# Designing a nanobody against an Asp23/Gls24 family protein

The target is an Asp23/Gls24 family envelope stress response protein from Mycoplasmatota.

Target sequence: MEHVSVNTKMNFSFNVELKVIREAILSIQKKINTIKFDKNFLLLLNSPKTNVSISMNYKIKNIKDFAFETKRLIFLIEQKVFSLINTKPININLVFEGIINENQ

Starting nanobody, numbered sequentially along the chain: QVKLQESGGGLVQPGGSLRLSCASSVPVSRFTLAGWYRQAPGKQRELVAGIFRNGETAYADSVKGRFTISRDDAKNTVFLQMNSLTTEDTAVYYCNAYLVGRRSLNEYWGQGTQVTVSS

Here is the predicted structure of the unmutated complex.
């Protein structure tokens, strides 16, 4: 079971499974309809097992909101990861894929 | 450090055309999104057109069919071809680009070039 080891410097540590981190990030999608991201995003453990990196494809609803939505997605991913492992992820590689198709 | 330099603005009669250029100090093919905004006196800056890294484009409704954004990777330049101009197109036009970095979004702007559509 892959995990992140969280060292508290207070003579104890605990482990956070990658699946827990993945589910926390996925929960962002439930609250936001102006961003659509690929649920199969890449979540990578660093060599010392102390942090993660994310690679994620996403689309947005309106191109005029590109900067706002991209910054918001970064912030929300950072918040979800920080709440679990007490540090921001090493890297968030967002791959912009364009506009959410509204005409189905 | 990324620098964007606009050129091609000026005075034109209604129904005329202009081509704006935005020269970049780095390869334009690397931008996540590059585009043009405009700001008329007393109005908010608004998106005109954007071009994605993959070459797909998006336009404001007010310019669709009249304006074309394009990118020339060999010249490191983004273009805006503006046809069938009206007085409502009078504004300062700004080149803009974004790069998505490690946990960041980097935003770049040119200085602006004036476009005036007048009889």
């Amino acid at each position: 079971m892959e995990h992140v080891s969280v060292n508290t410097k207070m003579n104890f540590s605990f482990n956070v499974e990658l699946k827990v981190i993945r589910e926390a990030i996925l929960s962002i999608q439930k609250k936001i309809n102006t961003i659509k991201f690929d649920k199969n995003f890449l979540l990578l453990l660093n060599s010392p097992k102390t942090n993660v990196s994310i690679s994620m494809n996403y689309k947005i609803k309106n191109i005029k909101d590109f900067a706002f939505e991209t910054k918001r997605l970064i912030f929300l991913i950072e918040q979800k990861v920080f709440s679990l492992i007490n540090t921001k992820p090493i890297n968030i590689n967002l791959v912009f894929e364009g506009i959410i198709n509204e005409n189905q | 450090q990324v620098k964007l330099q606009e050129s091609g603005g000026g005075l034109v009669q209604p129904g005329g055309s202009l081509r704006l250029s935005c020269a970049s100090s780095v390869p334009v093919s690397r931008f996540t999104l590059a585009g043009w905004y405009r700001q008329a006196p007393g109005k908010q800056r608004e998106l005109v057109a954007g071009i994605f890294r993959n070459g797909e484009t998006a336009y404001a409704d007010s310019v669709k069919g009249r304006f074309t954004i394009s990118r020339d990777d060999a010249k490191n330049t983004v273009f805006l071809q503006m046809n069938s101009l009206t007085t409502e197109d009078t504004a300062v036009y700004y080149c803009n680009a974004y790069l998505v970095g490690r946990r960041s979004l980097n935003e770049y702007w040119g200085q602006g070039t004036q476009v005036t559509v007048s009889s």

All structures and binding changes described here are computational predictions, not experimental observations.

## L105Y

L105Y may render the binder far less potent than the starting design. In CDR3, L105 rests against the target's helical residues F66, A67, T70 and K71. With tyrosine there is no reliable model of the complex, so we can only infer that the larger, rigid ring fits this surface poorly.

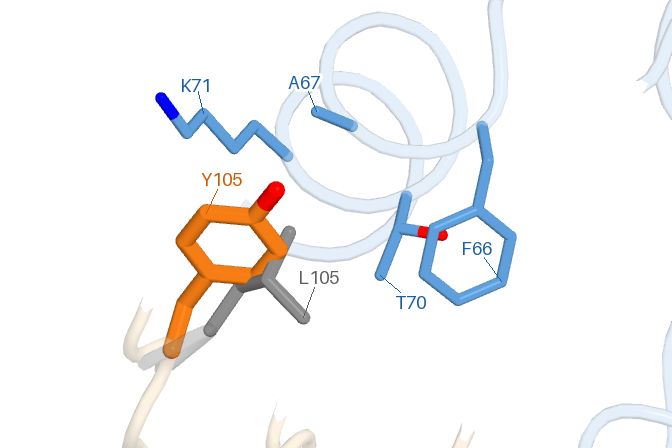
L105Y beside target F66, A67, T70 and K71, with the old side chain gray, the new one orange and target residues blue. These views use one predicted model apiece and draw its polar contacts as dashes; the text follows the consensus of the predictions, so the two can differ.

## T32Y

T32Y is predicted to be highly detrimental to binding. T32, in CDR1, lies against two target rings, F66 and F96. A third ring might seem a natural partner, but the variant cannot be placed with confidence, perhaps for lack of room.

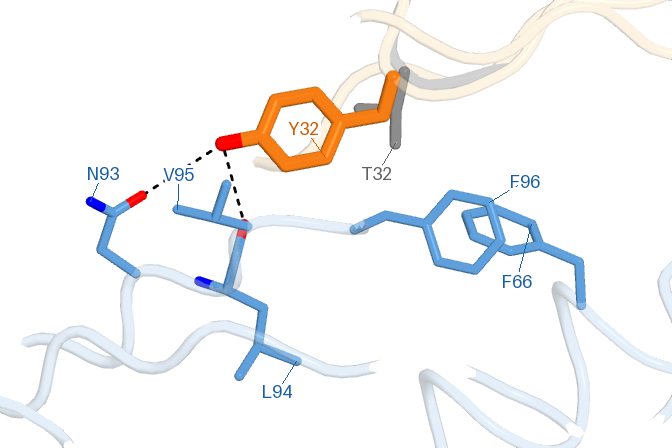
T32Y near target F66, L94 and F96.

## A58Y

With A58Y, the binder is expected to bind more strongly and becomes the running best. This CDR2 position contacts target I63 both before and after, and tyrosine plausibly covers that hydrophobic side chain better than alanine. In CDR3, R103 gains packing against target E78, while R102 loses a hydrogen bond to the target's I90 backbone.

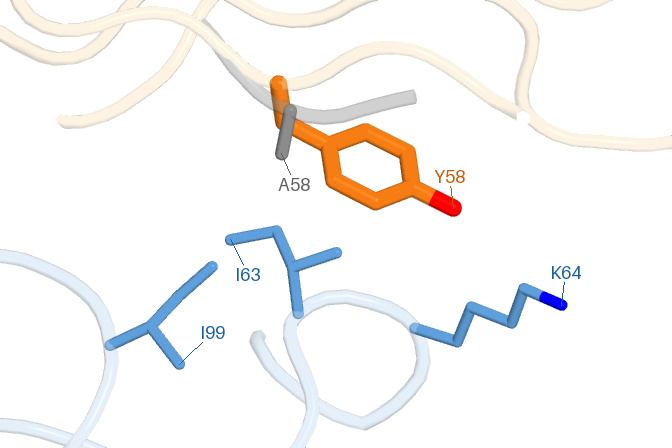
A58Y near target I63, K64 and I99.

## Y98R/S104I

Y98R/S104I greatly weakens predicted binding. In CDR3, Y98 covers target F66 and A67, whereas S104 only grazes target I74. No dependable pose emerges. Replacing an aromatic ring with a charge on a nonpolar patch is a likely cost, although the two mutations cannot be separated.

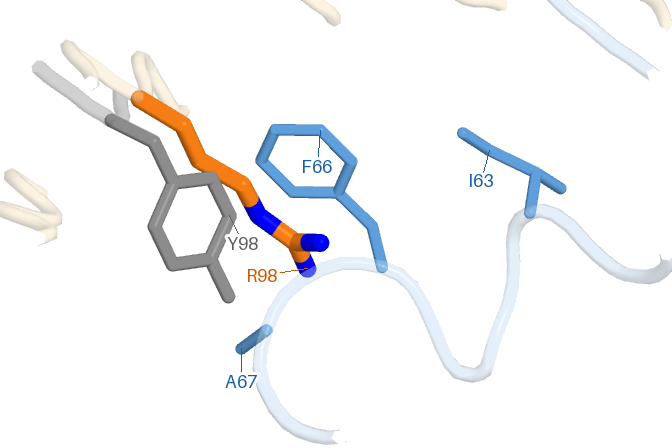
Y98R near target I63, F66 and A67.

## T32Y/S104R

Applied to the running best, T32Y/S104R strongly disfavors binding in the model. The binding pose again becomes uncertain. T32Y did this alone, so we learn little about arginine at binder position 104.

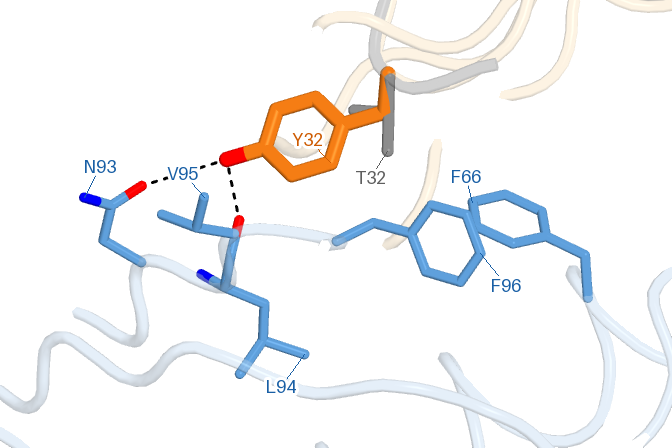
T32Y near target F66, L94 and F96.

## E56I

E56I is expected to weaken the complex. In CDR2, E56 brushes target E97, and isoleucine merely brushes target E102 instead. Removing a negative charge near glutamates sounds helpful, but the new side chain finds no hydrophobic partner. Binder F52 gains target F66, while T32 loses target F96, and both L33 and L47 lose target I63.

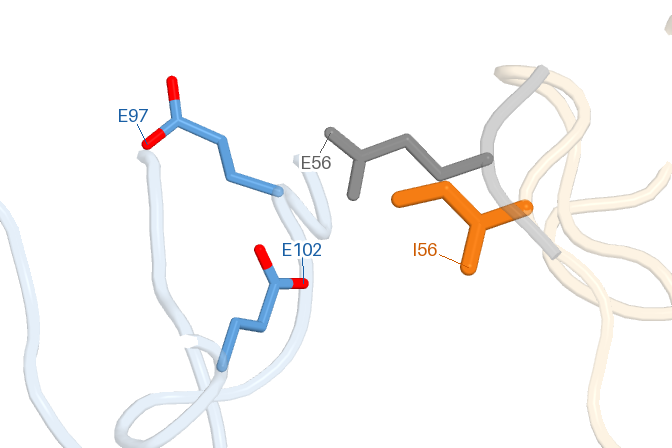
E56I near target E97 and E102.

## T32I/R53Q

T32I/R53Q may make the binder more potent, and both mutations are carried forward. I32 keeps target F66 but gives up F96, which binder L33 picks up in exchange for I63. In CDR2, R53 had no stable contact, and Q53 lightly touches target L94, V95 and F96. Binder F52 and R102 lose target I99 and N91, respectively. A more hydrophobic neighbor may suit the target's F66, but neither mutation is tested alone.

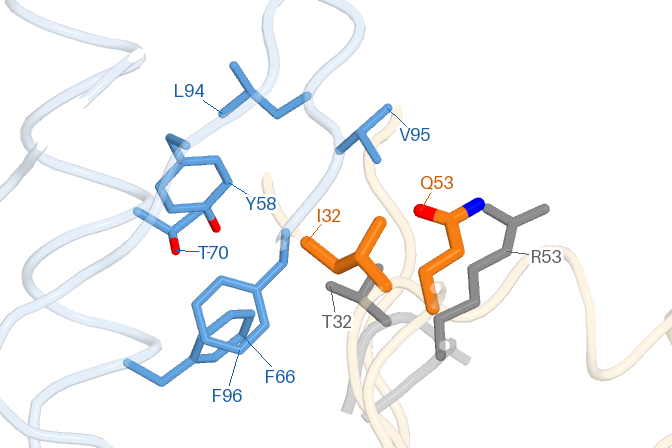
T32I/R53Q near target F66, L94, V95 and F96.

## I32Q/V100I

Applied to this binder, I32Q/V100I is predicted to be detrimental. Q32 trades packing on target F66 for hydrogen bonds to the target backbone at L94 and F96. In CDR3, V100 only skims target I92 and L94, whereas I100 settles against T70 and L94. New contacts need not bring a gain: polar groups must shed water to form hydrogen bonds, which may cost more than it returns.

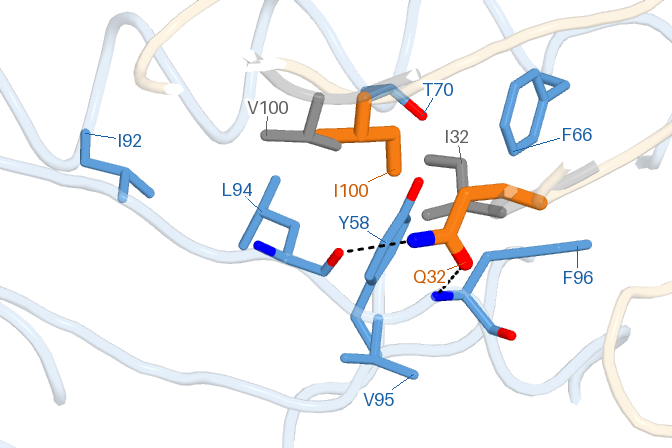
I32Q/V100I near target F66, T70, L94 and F96.

## N54R/S104L

The N54R/S104L variant is modelled as binding more weakly than the running best. In CDR2, N54 grazes target F96 and E97, while R54 lies against V95 and forms no salt bridge with E97. L104 loses serine's slight contact with target I74. Binder V100 and R103 gain packing on target L94 and N91, respectively, so the contacts do not readily explain the decline.

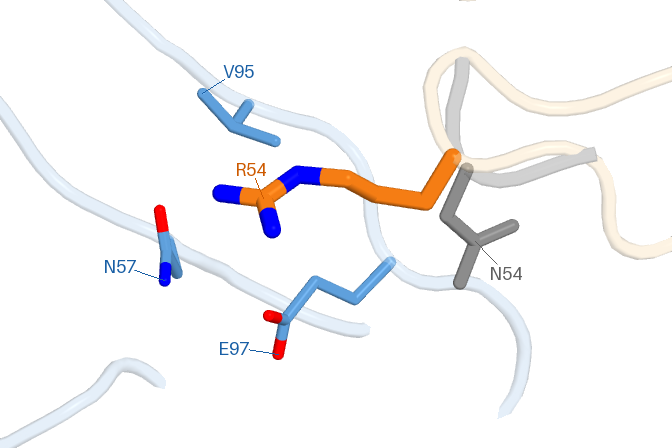
N54R near target N57, V95 and E97.

## I32Q

I32Q alone weakens predicted binding. This time glutamine contacts both F66 and F96 of the target and hydrogen-bonds to its L94 backbone. Binder L33 and F52 also regain target I63 and I99, respectively. That isoleucine still does better suggests this aromatic patch prefers a nonpolar partner, and I32Q could account for the earlier decline with I32Q/V100I.

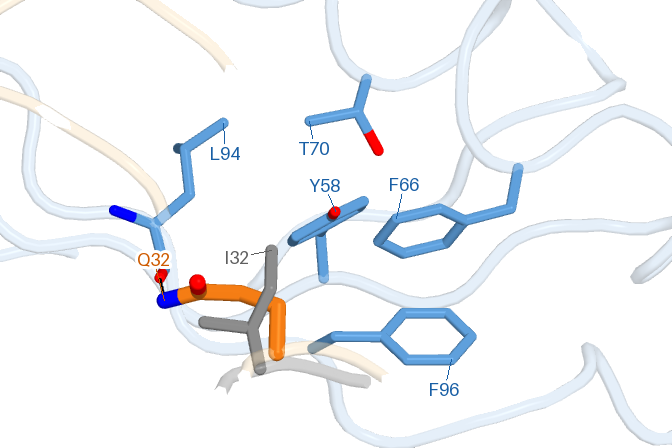
I32Q near target F66, L94 and F96.

## F52V/V100L

F52V/V100L favors binding in the model, and this variant becomes the running best. F52 spanned target I63, F96 and G98, while the smaller valine keeps only F96. L100 turns valine's glancing contacts into packing against the target strand at N93 and L94. Binder Y58 gains a hydrogen bond to the target's I99 backbone, and L33 shifts from target F96 back to I63. Trimming one side chain and lengthening another may seat the binder better, though the credit cannot be divided.

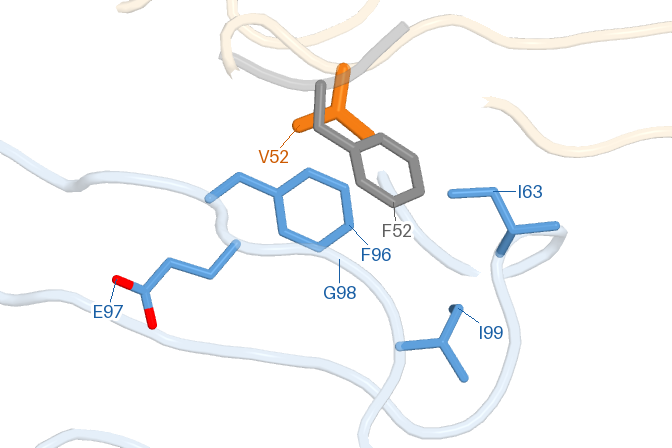
F52V near target I63, F96 and G98.

## I32L/E56D

I32L/E56D is expected to leave the complex about as stable, so the running best stands. L32 retains target F66 and adds F96. D56 stays at the edge, grazing target E97 but no longer G98. Both mutations preserve side-chain chemistry, which probably explains the tolerance.

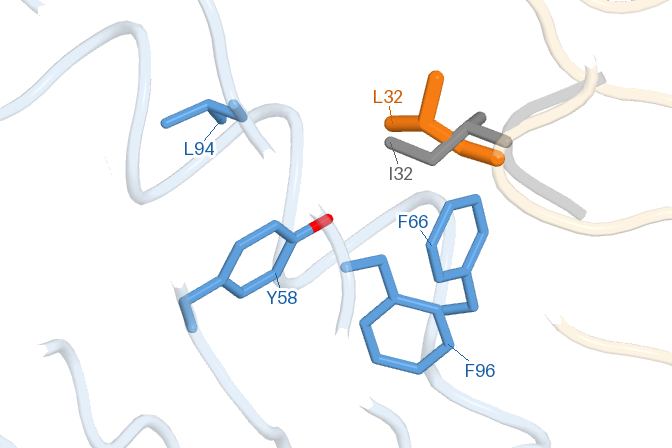
I32L near target F66, L94 and F96.

## L100I

L100I may leave the binder about equally potent, and leucine is kept. Its packing on target N93 and L94 gives way to lighter touches across T70, I92, N93 and L94. The site appears to accept either shape of this medium-sized hydrophobic side chain.

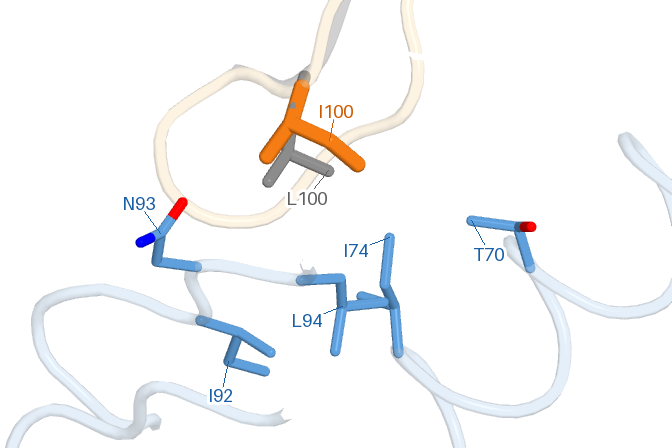
L100I near target T70, I92, N93 and L94.

## L33N/Y58F

L33N/Y58F is predicted to be very harmful to binding. In CDR1, L33 covers target I63 and F66, a poor setting for polar asparagine. Binder Y58 contacts target I63 and I99, and phenylalanine lacks the hydroxyl that probably makes its hydrogen bond to the I99 backbone. Either loss could matter, but the variant has no trustworthy pose to inspect.

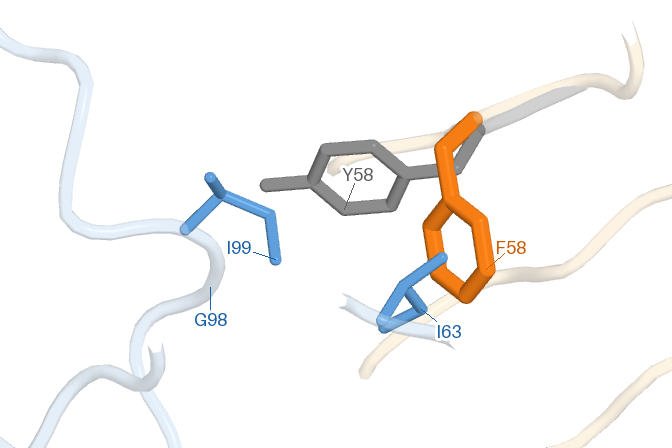
Y58F near target I63, G98 and I99, with the variant laid onto the earlier design's pose.

## L33H/L100F

The L33H/L100F variant is computed to bind far more weakly than the running best. H33 still meets target I63 and F66, while F100 keeps target L94 and swaps N93 for T70. Binder R103 gains target N91, but Y58 loses its hydrogen bond to target I99. These modest shifts hardly explain so large a drop; histidine's polarity or phenylalanine's bulk may contribute.

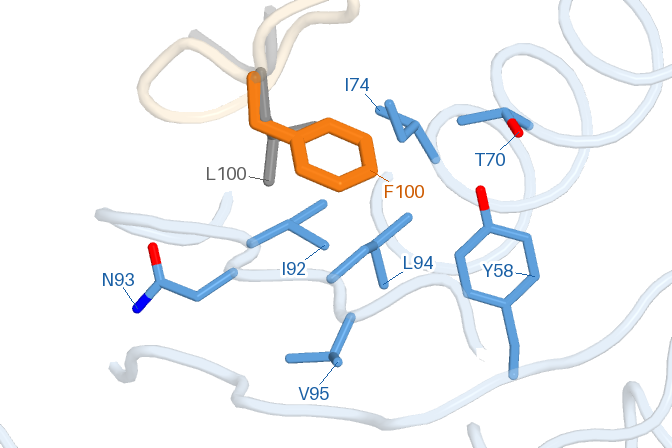
L100F near target T70, N93 and L94.

## G101P/R103Y

G101P/R103Y weakens predicted binding. In CDR3, Y103 keeps arginine's hydrogen bond to the target's P89 backbone, but replaces the salt bridge to target E78 with a hydrogen bond. Its packing shifts from target K88 and P89 toward I74 and N91. P101 loses glycine's light touch on target I92, and binder R102 loses its backbone hydrogen bond to that residue. The missing charge, a stiffer loop or both could be responsible.

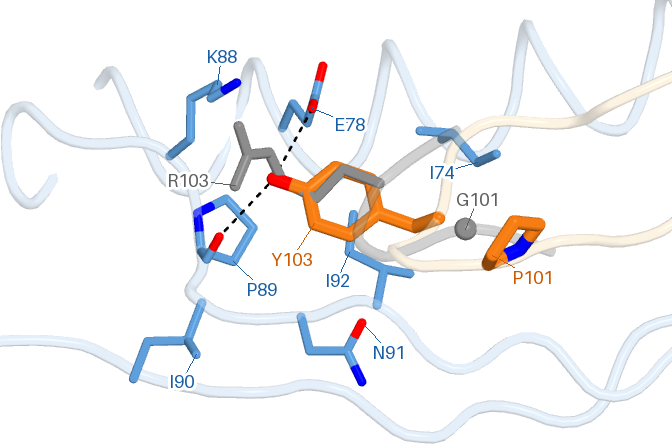
G101P/R103Y near target E78, P89, N91 and I92.

## I32H/R102L

Applied to the running best, I32H/R102L is predicted to disfavor binding. H32 keeps target F66 and adds V95 and F96. L102 preserves arginine's packing on target N91 and its backbone hydrogen bond with I92. Histidine would fit the pattern of polar residues faring poorly at binder position 32, but the removal of arginine's charge may also matter.

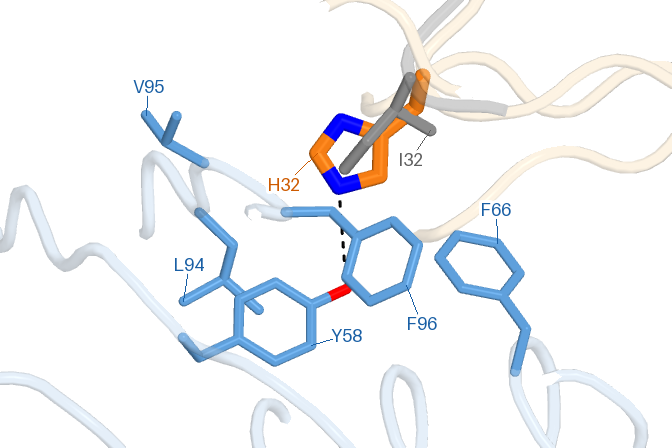
I32H near target F66, V95 and F96.

## The best design overall

The best design carries T32I/F52V/R53Q/A58Y/V100L. It is predicted to bind far better than the starting nanobody, with a confidently modelled interface.

Final sequence: QVKLQESGGGLVQPGGSLRLSCASSVPVSRFILAGWYRQAPGKQRELVAGIVQNGETYYADSVKGRFTISRDDAKNTVFLQMNSLTTEDTAVYYCNAYLLGRRSLNEYWGQGTQVTVSS

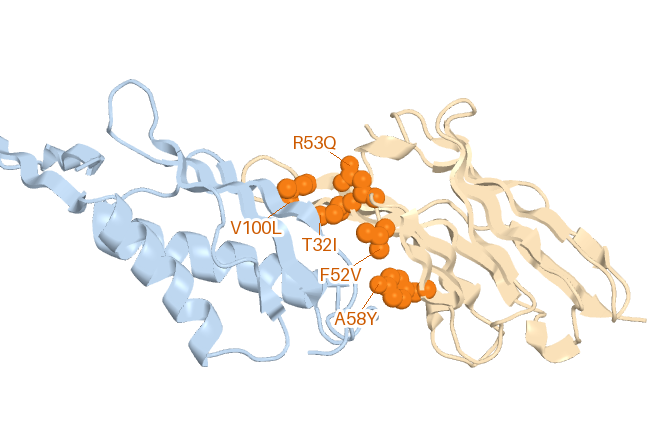
The final complex, with the target pale blue, the binder pale orange and side chains that differ from the start as orange spheres.

## What this target wants from a binder

The predictions favor nonpolar cover for the target's I63, F66, A67 and F96. The binder supplies it through isoleucine or probably leucine at 32, L33, framework L47, V52, Y98 and L105. Tyrosine at binder position 58 adds packing on target I63 and I99, plus a hydrogen bond to the I99 backbone.

Along the target strand, the predictions favor leucine or isoleucine at binder position 100, beside target L94. They also support keeping G101, the backbone pairing of R102 with target I92, and the salt bridge from R103 to target E78.

The clearest mutations to avoid are those that lower predicted binding on their own: tyrosine at binder positions 32 or 105, glutamine at 32 and isoleucine at 56. Polar residues at 33, histidine at 32, arginine at 98 and phenylalanine at 100 are also suspect, though each is tested only in a pair. Overall, the predictions favor side chains of matching size and polarity over those that simply add contacts.